Nanobody replacements at the surface of D-ribose pyranase

The target is D-ribose pyranase: MLKTGILNPQILSLLSRVRHTNTIVIADRGFPFWSMIETIDISLIDDMPKVLDVLRAIREQSIFGKAWMAQEFLENNSQTIVDSFATAFERISLAHEPHEQFKKRVPHAIGLIRTGETIQYANIILESA

The starting nanobody, numbered sequentially along its chain, is: QVQLQESGGGLVQPGGSLRLSCAASGFIFKGYTMSWVRQAPGEGREWVSGIFPSGSRTDYADSVKGRFTIARDNVKNTLYLLMDSLKSDDTAVYYCAKHKWTEISGNLEDIDSWGQGTQVTVSS

Predicted complex (target, then binder):
């Protein structure tokens, strides 16, 4: 049994390959499929797992300096939801940009982890420090 | 399309108080770190204070700590600076500034939008 909190072997493999400036994606249930990058689909049912559960687990294993989310996340979600994500990004610089611009970053990621998240536009791009 | 409009500046005596406001439009205000930055005559711009998107964290330049309070109202899309115990060297144009990152930083390179400024003059 590994000493880490992450048990999923595909996620561990992805994180082991991350280097300075590489990006990874944590995607909600509805984010498009990207045939050009490795996709690790861990969605079981709605909200299992949630994006913030995956973020928390990954942050225990790797250091990230920057993150991006869509501006539409801010437009479509309550202040309570927006605040919960902002708090989860403590010590990570988070920017918001139009969803179409956000999606242009995705082909450059080394992998994408799909969750069951139901919060609209809750996709996160993380850049290794 | 980002618009930041400062108001509330004016002439005040030393020891006095002012409240600056900045009305924000053209972006989703509640998602962004905001700052106040000032520029005294003949000087470069000096970061004064910053506030996290939720308002849960604030930071201040040493020159204003204990005298100035930054606040935001995410319902009204307004940034505030309450200035107490004003000194003559607080005389400057005060700018509302939007950051591109949520991190609170005194690095002016992190600012992607500026207001036009409001004049604060402290003199007897």
């Amino acid at each position: 049994m590994l000493k880490t909190g992450i048990l999923n072997p595909q996620i561990l493999s992805l994180l082991s390959r991350v280097r300075h400036t590489n990006t990874i994606v944590i995607a909600d249930r509805g984010f498009p499929f990207w045939s050009m990058i490795e996709t690790i689909d861990i969605s079981l049912i709605d909200d299992m797992p949630k994006v913030l559960d995956v973020l928390r687990a990954i942050r225990e294993q790797s250091i990230f300096g920057k993150a991006w989310m869509a501006q539409e996340f801010l437009e479509n979600n309550s202040q309570t939801i927006v605040d919960s994500f902002a708090t989860a990004f403590e010590r990570i610089s988070l920017a918001h940009e139009p969803h179409e611009q956000f999606k242009k970053r995705v082909p450059h990621a080394i992998g994408l982890i799909r969750t069951g998240e139901t919060i609209q536009y809750a996709n996160i791009i993380l850049e290794s420090a | 399309q980002v618009q930041l409009q400062e108001s509330g500046g004016g002439l005040v005596q030393p020891g006095g108080s002012l409240r600056l406001s900045c009305a924000a439009s053209g972006f989703i205000f509640k998602g962004y770190t905001m700052s106040w930055v000032r520029q005294a005559p003949g000087e470069g711009r000096e970061w004064v204070s910053g506030i996290f998107p939720s308002g849960s964290r604030t930071d201040y330049a040493d020159s204003v700590k204990g005298r100035f309070t930054i606040a935001r109202d995410n319902v009204k899309n307004t940034l505030y600076l309450l200035m107490d115990s004003l000194k003559s060297d607080d005389t400057a144009v005060y700018y509302c500034a939007k950051h591109k990152w949520t991190e609170i930083s005194g690095n002016l390179e992190d600012i992607d939008s500026w207001g036009q400024g409001t004049q604060v003059t402290v003199s007897s």

Every structure and binding outcome here comes from computation rather than from experiment.

Do I28M, W101D and T102L together tend to improve or spoil binding? They are predicted to spoil it badly. In the parent sequence, meaning the best design so far, Ile28 rests against the target's Leu74 and Glu75. Trp101, in CDR3, lies across the target's strand residues Lys66, Trp68, Ser93, Leu94 and Ala95, while Thr102 forms a backbone-to-backbone hydrogen bond with Leu94. The mutant cannot be placed reliably on the target, so its contacts are unknown, but a small, charged aspartate seems a poor substitute for a broad aromatic ring.

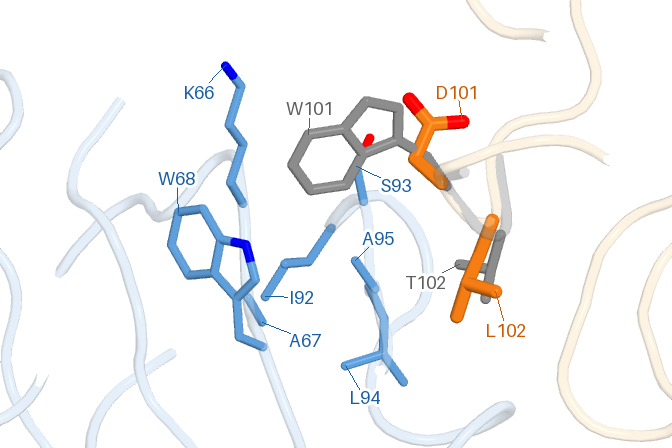
W101D and T102L laid onto the parent's pose near target Trp68 and Leu94, with old side chains in gray, new ones in orange and target residues in blue. The close-ups each come from a single predicted structure, whose polar contacts are dashed; only those that persist from model to model count as bonds in the text.

How would you characterise the effect of K30N with W101Q? Very unfavourable: predicted binding suffers greatly. The parent's Lys30 hydrogen-bonds to the backbone of target Asn77 and leans on Gln79. The mutant has no trustworthy bound model. Glutamine is neutral, so if position 101 is responsible in both mutants, losing the ring is a likelier cause than gaining a charge.

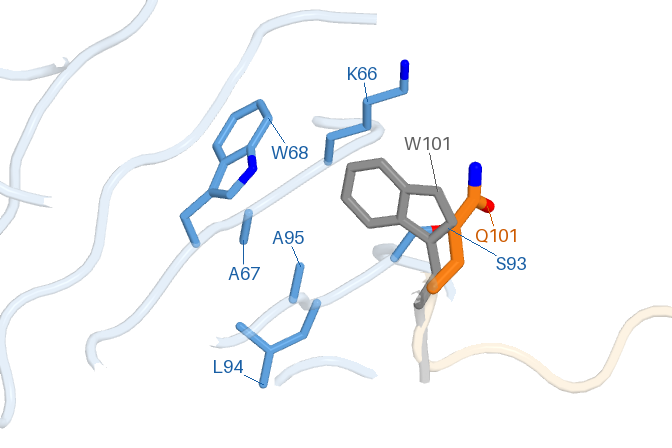
W101Q laid onto the parent's pose, beside target Lys66, Trp68 and Ser93 to Ala95.

What do G31P, Y32V and F52Q do to affinity? They have no discernible effect on predicted affinity, and the parent sequence stays. Gly31 only grazes target Leu74 and His96, whereas Pro31 settles against Leu74. Val32 gives up the tyrosine's contact with Leu74 and its hydrogen bond to the His96 backbone, and Gln52 loses the phenylalanine's contact with target Ala86.

The nanobody also shifts. Its Lys30 trades the bond to Asn77 for a salt bridge with target Asp83, and its Lys100 meets target Ala95 but approaches the target's like-charged Arg105. The gains and losses may simply cancel.

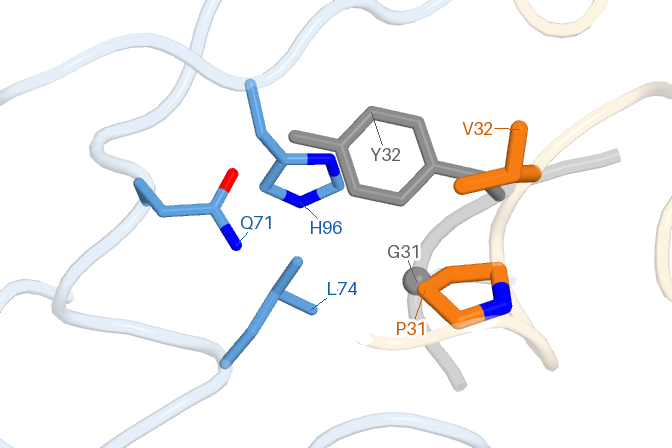
Y32V and G31P, with target Gln71, Leu74 and His96.

Is the mutant carrying F52I and S54F an improvement? No, it is a predicted regression. In the parent's CDR2, Phe52 and Ser54 touch Ala86 and Asp83, respectively, on a target helix. No dependable pose emerges for the mutant. A bulky phenylalanine may fit poorly where a small, polar serine sits beside an aspartate, though the replacement at 52 could contribute too.

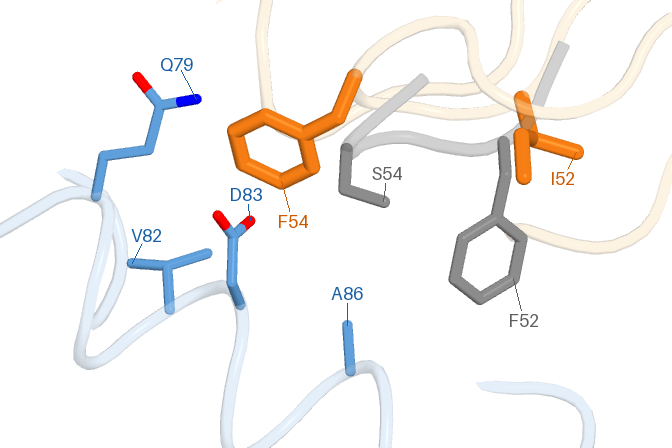
S54F and F52I, with target Gln79, Val82, Asp83 and Ala86.

In which direction do Y32F and S54F push binding? Steeply downward, according to the prediction. Phe32 keeps the ring that meets target Leu74 but lacks the hydroxyl, tyrosine's likely link to the His96 backbone. The mutant's placement is uncertain. Since Tyr32 was lost without a net penalty in an earlier combination, suspicion falls on the recurring S54F, although it is not tested alone.

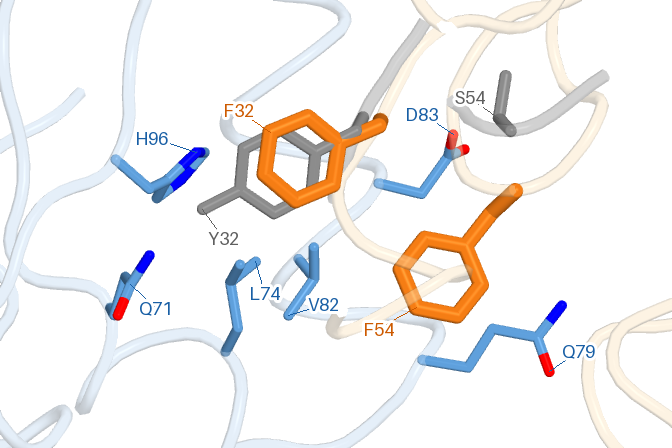
S54F and Y32F, with target Leu74, Val82, Asp83 and His96.

What are I28T, K30R and T102Y likely to do to binding? They are expected to diminish it. Threonine offers less hydrophobic surface to target Leu74 than Ile28 does, arginine puts a wider charged group by Asn77 and Gln79, and tyrosine adds bulk where Thr102 lies against Leu94. Any of these could hurt, and without a credible pose the contacts cannot say which.

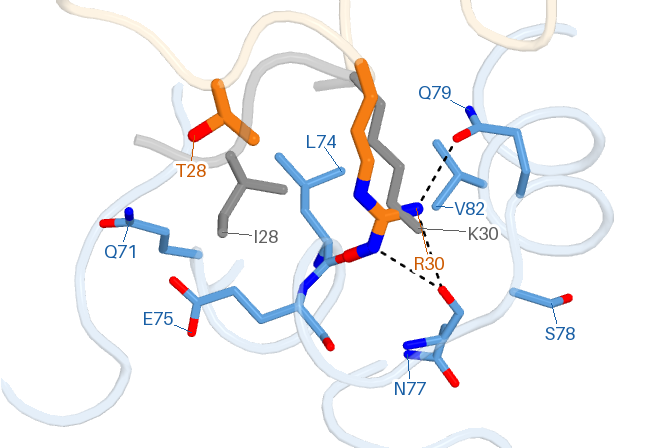
K30R and I28T, with target Leu74, Glu75, Asn77 and Gln79.

Does pairing S54D with T102K tend to help binding or harm it? It is predicted to harm it severely. The mutant's position on the target is unresolved, but the parent's contacts suggest reasons. Asp54 would bring a negative charge next to target Asp83. Lys102 would put a flexible, charged side chain against target Leu94, in place of a threonine well suited to strand pairing.

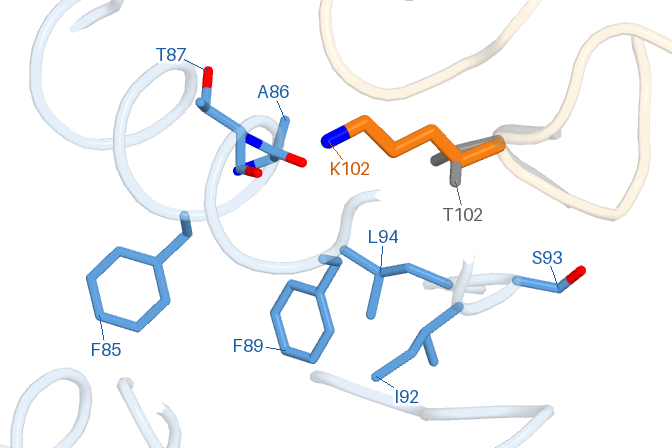
T102K laid onto the parent's pose, among target Phe85, Phe89, Ile92 and Leu94.

How is the effect of I28E, W101N and T102V best described? Unfavourable: modelled binding suffers, and the starting design remains the parent sequence. Glu28 would sit near the target's Glu75, which has the same charge, and Asn101 is too small to cover the strand surface as tryptophan does. Valine at least preserves the branched shape of Thr102. With no reliable pose, it is unclear why this drop is milder than those of the other mutants lacking Trp101.

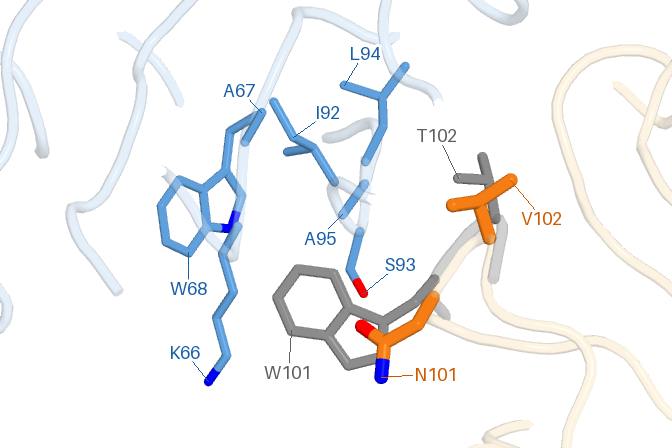
W101N and T102V laid onto the parent's pose, near target Lys66, Trp68 and Ile92 to Ala95.

How do P53L, H99E and E103N affect affinity? Predicted affinity increases, and this mutant becomes the parent sequence. Pro53 has no lasting contact with the target, but Leu53 joins Phe52 against target Ala86. Asn103 rests against target Ser93, where Glu103 formed a hydrogen bond, and position 99 has no stable contact before or after. The added hydrophobic contact on the helix is a plausible source of the gain, but the three replacements share the credit.

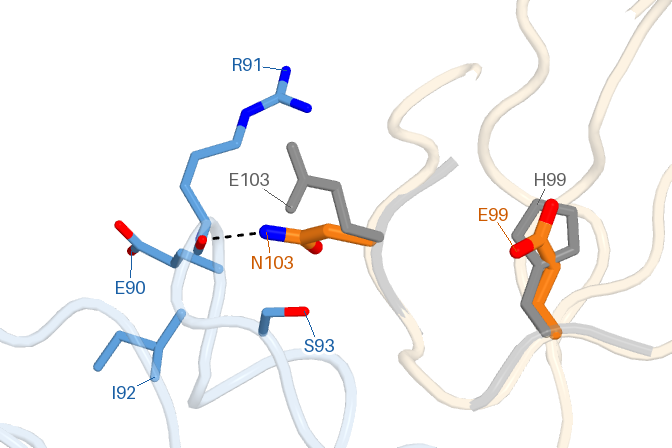
E103N and H99E, with target Glu90 to Ser93.

Do G55P, N103G and S105G improve on that parent? No, predicted binding weakens, and the replacements are dropped. Binder positions 55 and 105 do not engage the target consistently in either sequence, while Gly103 loses the asparagine's contact with target Ser93. That loss may explain the result, and the new glycines could also make CDR3 floppier and costlier to order on binding.

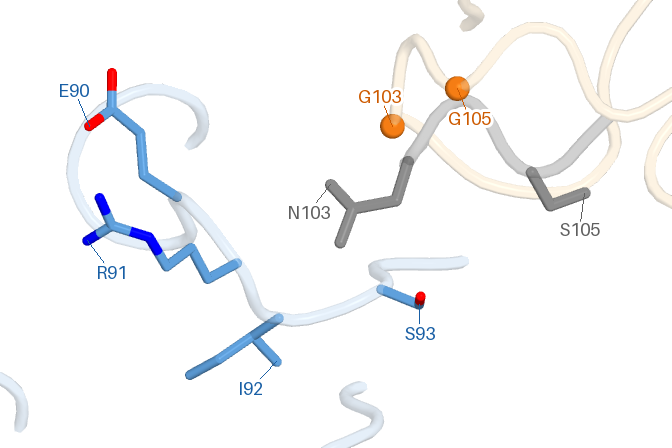
N103G and S105G, with target Glu90, Arg91, Ile92 and Ser93.

Which way do K30H and K100W move binding? Sharply upward in the prediction, so both enter the parent sequence. His30 gives up the lysine's hydrogen bond to target Asn77 and lies against Val82 as well as Gln79. Lys100 only brushes target Leu94 and Ala95, whereas Trp100 makes proper contact with Ala95. The binder's Asn103 also gains a hydrogen bond from its backbone to target Ser93. Rings seem to cover these small nonpolar patches better than lysines do, though the two effects cannot be separated.

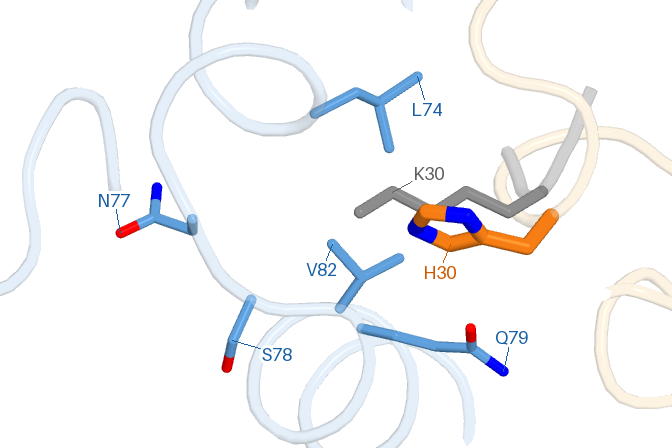
K30H, with target Asn77, Gln79 and Val82.

What is the likely result of F52N with N103Q? Binding is expected to be much weaker, so neither is kept. In the parent sequence, Phe52 touches target Ala86, and Asn103 hydrogen-bonds to the backbone of target Arg91 besides engaging Ser93. The mutant yields no convincing pose. Asparagine at 52 removes hydrophobic surface, and glutamine's extra methylene may carry the amide at 103 past its partner.

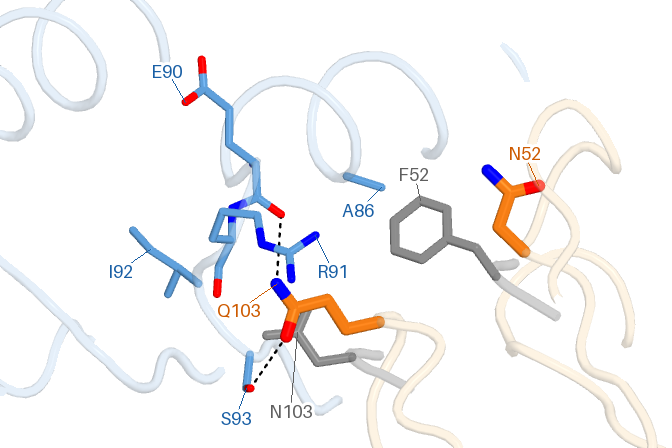
N103Q and F52N, with target Ala86 and Glu90 to Ser93.

Would H30K, T102L and N103T tend to improve or spoil binding? They spoil predicted binding by a wide margin, and the parent sequence stands. The lysine removes the ring that meets target Val82. The other replacements alter the stretch of CDR3 that hydrogen-bonds to target Arg91, Ser93 and Leu94. Leucine lacks the hydroxyl through which Thr102 now also bonds to the Leu94 backbone, and threonine has less reach than Asn103. These are inferences from the parent, since the mutant's own pose is in doubt.

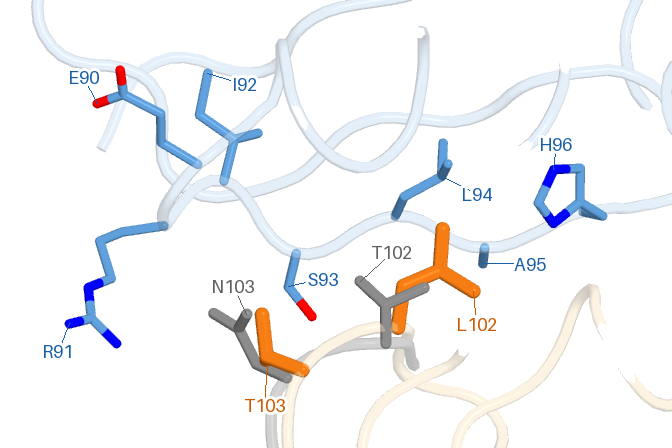
T102L and N103T laid onto the parent's pose, along target Glu90 to His96.

How would you characterise H30F combined with R57W? Favourable: computed binding improves, and the mutant becomes the parent sequence. Phe30 keeps the histidine's contacts with target Gln79 and Val82 and extends to Ser78. Arg57 only skims target Glu90, and Trp57 has no persistent contact. The contacts therefore point to the larger, more hydrophobic ring at 30, without excluding an indirect effect from 57.

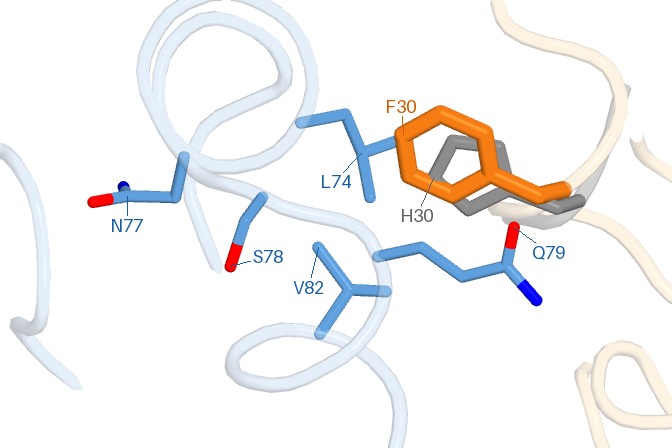
H30F, with target Ser78, Gln79 and Val82.

What effect do F30R and N103Q have on affinity? Predicted affinity decreases sharply, and both are discarded. Arg30 hydrogen-bonds to the backbones of target Leu74 and Asn77. It still touches Gln79 and bonds to it through its own backbone, but loses the ring's contacts with Ser78 and Val82. Gln103 bonds to the backbone of target Glu90, leaving Arg91 and Ser93.

Nearby CDR3 residues loosen too: Trp100 leaves target Ala95, Trp101 leaves target Trp68, and the Thr102 side chain loses its bond to Leu94. The new hydrogen bonds apparently cannot repay the lost fit, and the longer glutamine may be pulling the loop out of place.

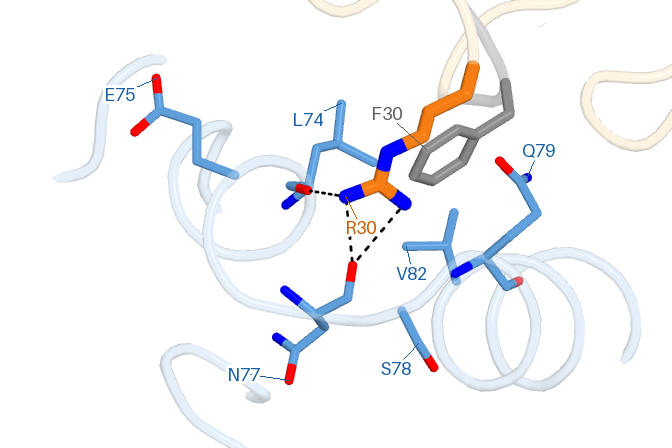
F30R, with target Leu74, Asn77, Ser78, Gln79 and Val82.

The best design overall carries K30F, P53L, R57W, H99E, K100W and E103N, and is predicted to bind far better than the start, with a confidently modelled interface: QVQLQESGGGLVQPGGSLRLSCAASGFIFFGYTMSWVRQAPGEGREWVSGIFLSGSWTDYADSVKGRFTIARDNVKNTLYLLMDSLKSDDTAVYYCAKEWWTNISGNLEDIDSWGQGTQVTVSS

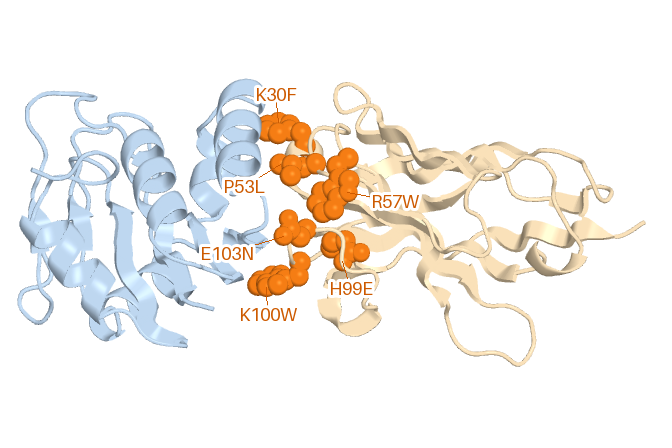
The whole final complex, with the target in pale blue, the binder in pale orange and side chains that differ from the start as orange spheres.

The predictions favour a binder that covers the target's strands with aromatic rings and hydrogen-bonds along their edge. In CDR3, that means Trp100 on target Ala95, Trp101 across Lys66, Trp68 and Ser93 to Ala95, and compact polar residues next door: Thr102 paired with target Leu94, and Asn103 reaching the Arg91 backbone. On the helical side they favour hydrophobic side chains, with Ile28 and Tyr32 on target Leu74, Phe30 on Ser78, Gln79 and Val82, and Phe52 and Leu53 on Ala86. The binder's Trp57 and Glu99 come along without a clear interface role.

The predictions argue against smaller polar residues at binder position 101, long or bulky ones at 102, and glycine, threonine or glutamine at 103. They also disfavour lysine or arginine in place of a ring at 30, and a bulky or acidic residue at 54 beside target Asp83. Because every mutant combines replacements, each of these preferences is an inference, best supported where the same pattern recurs.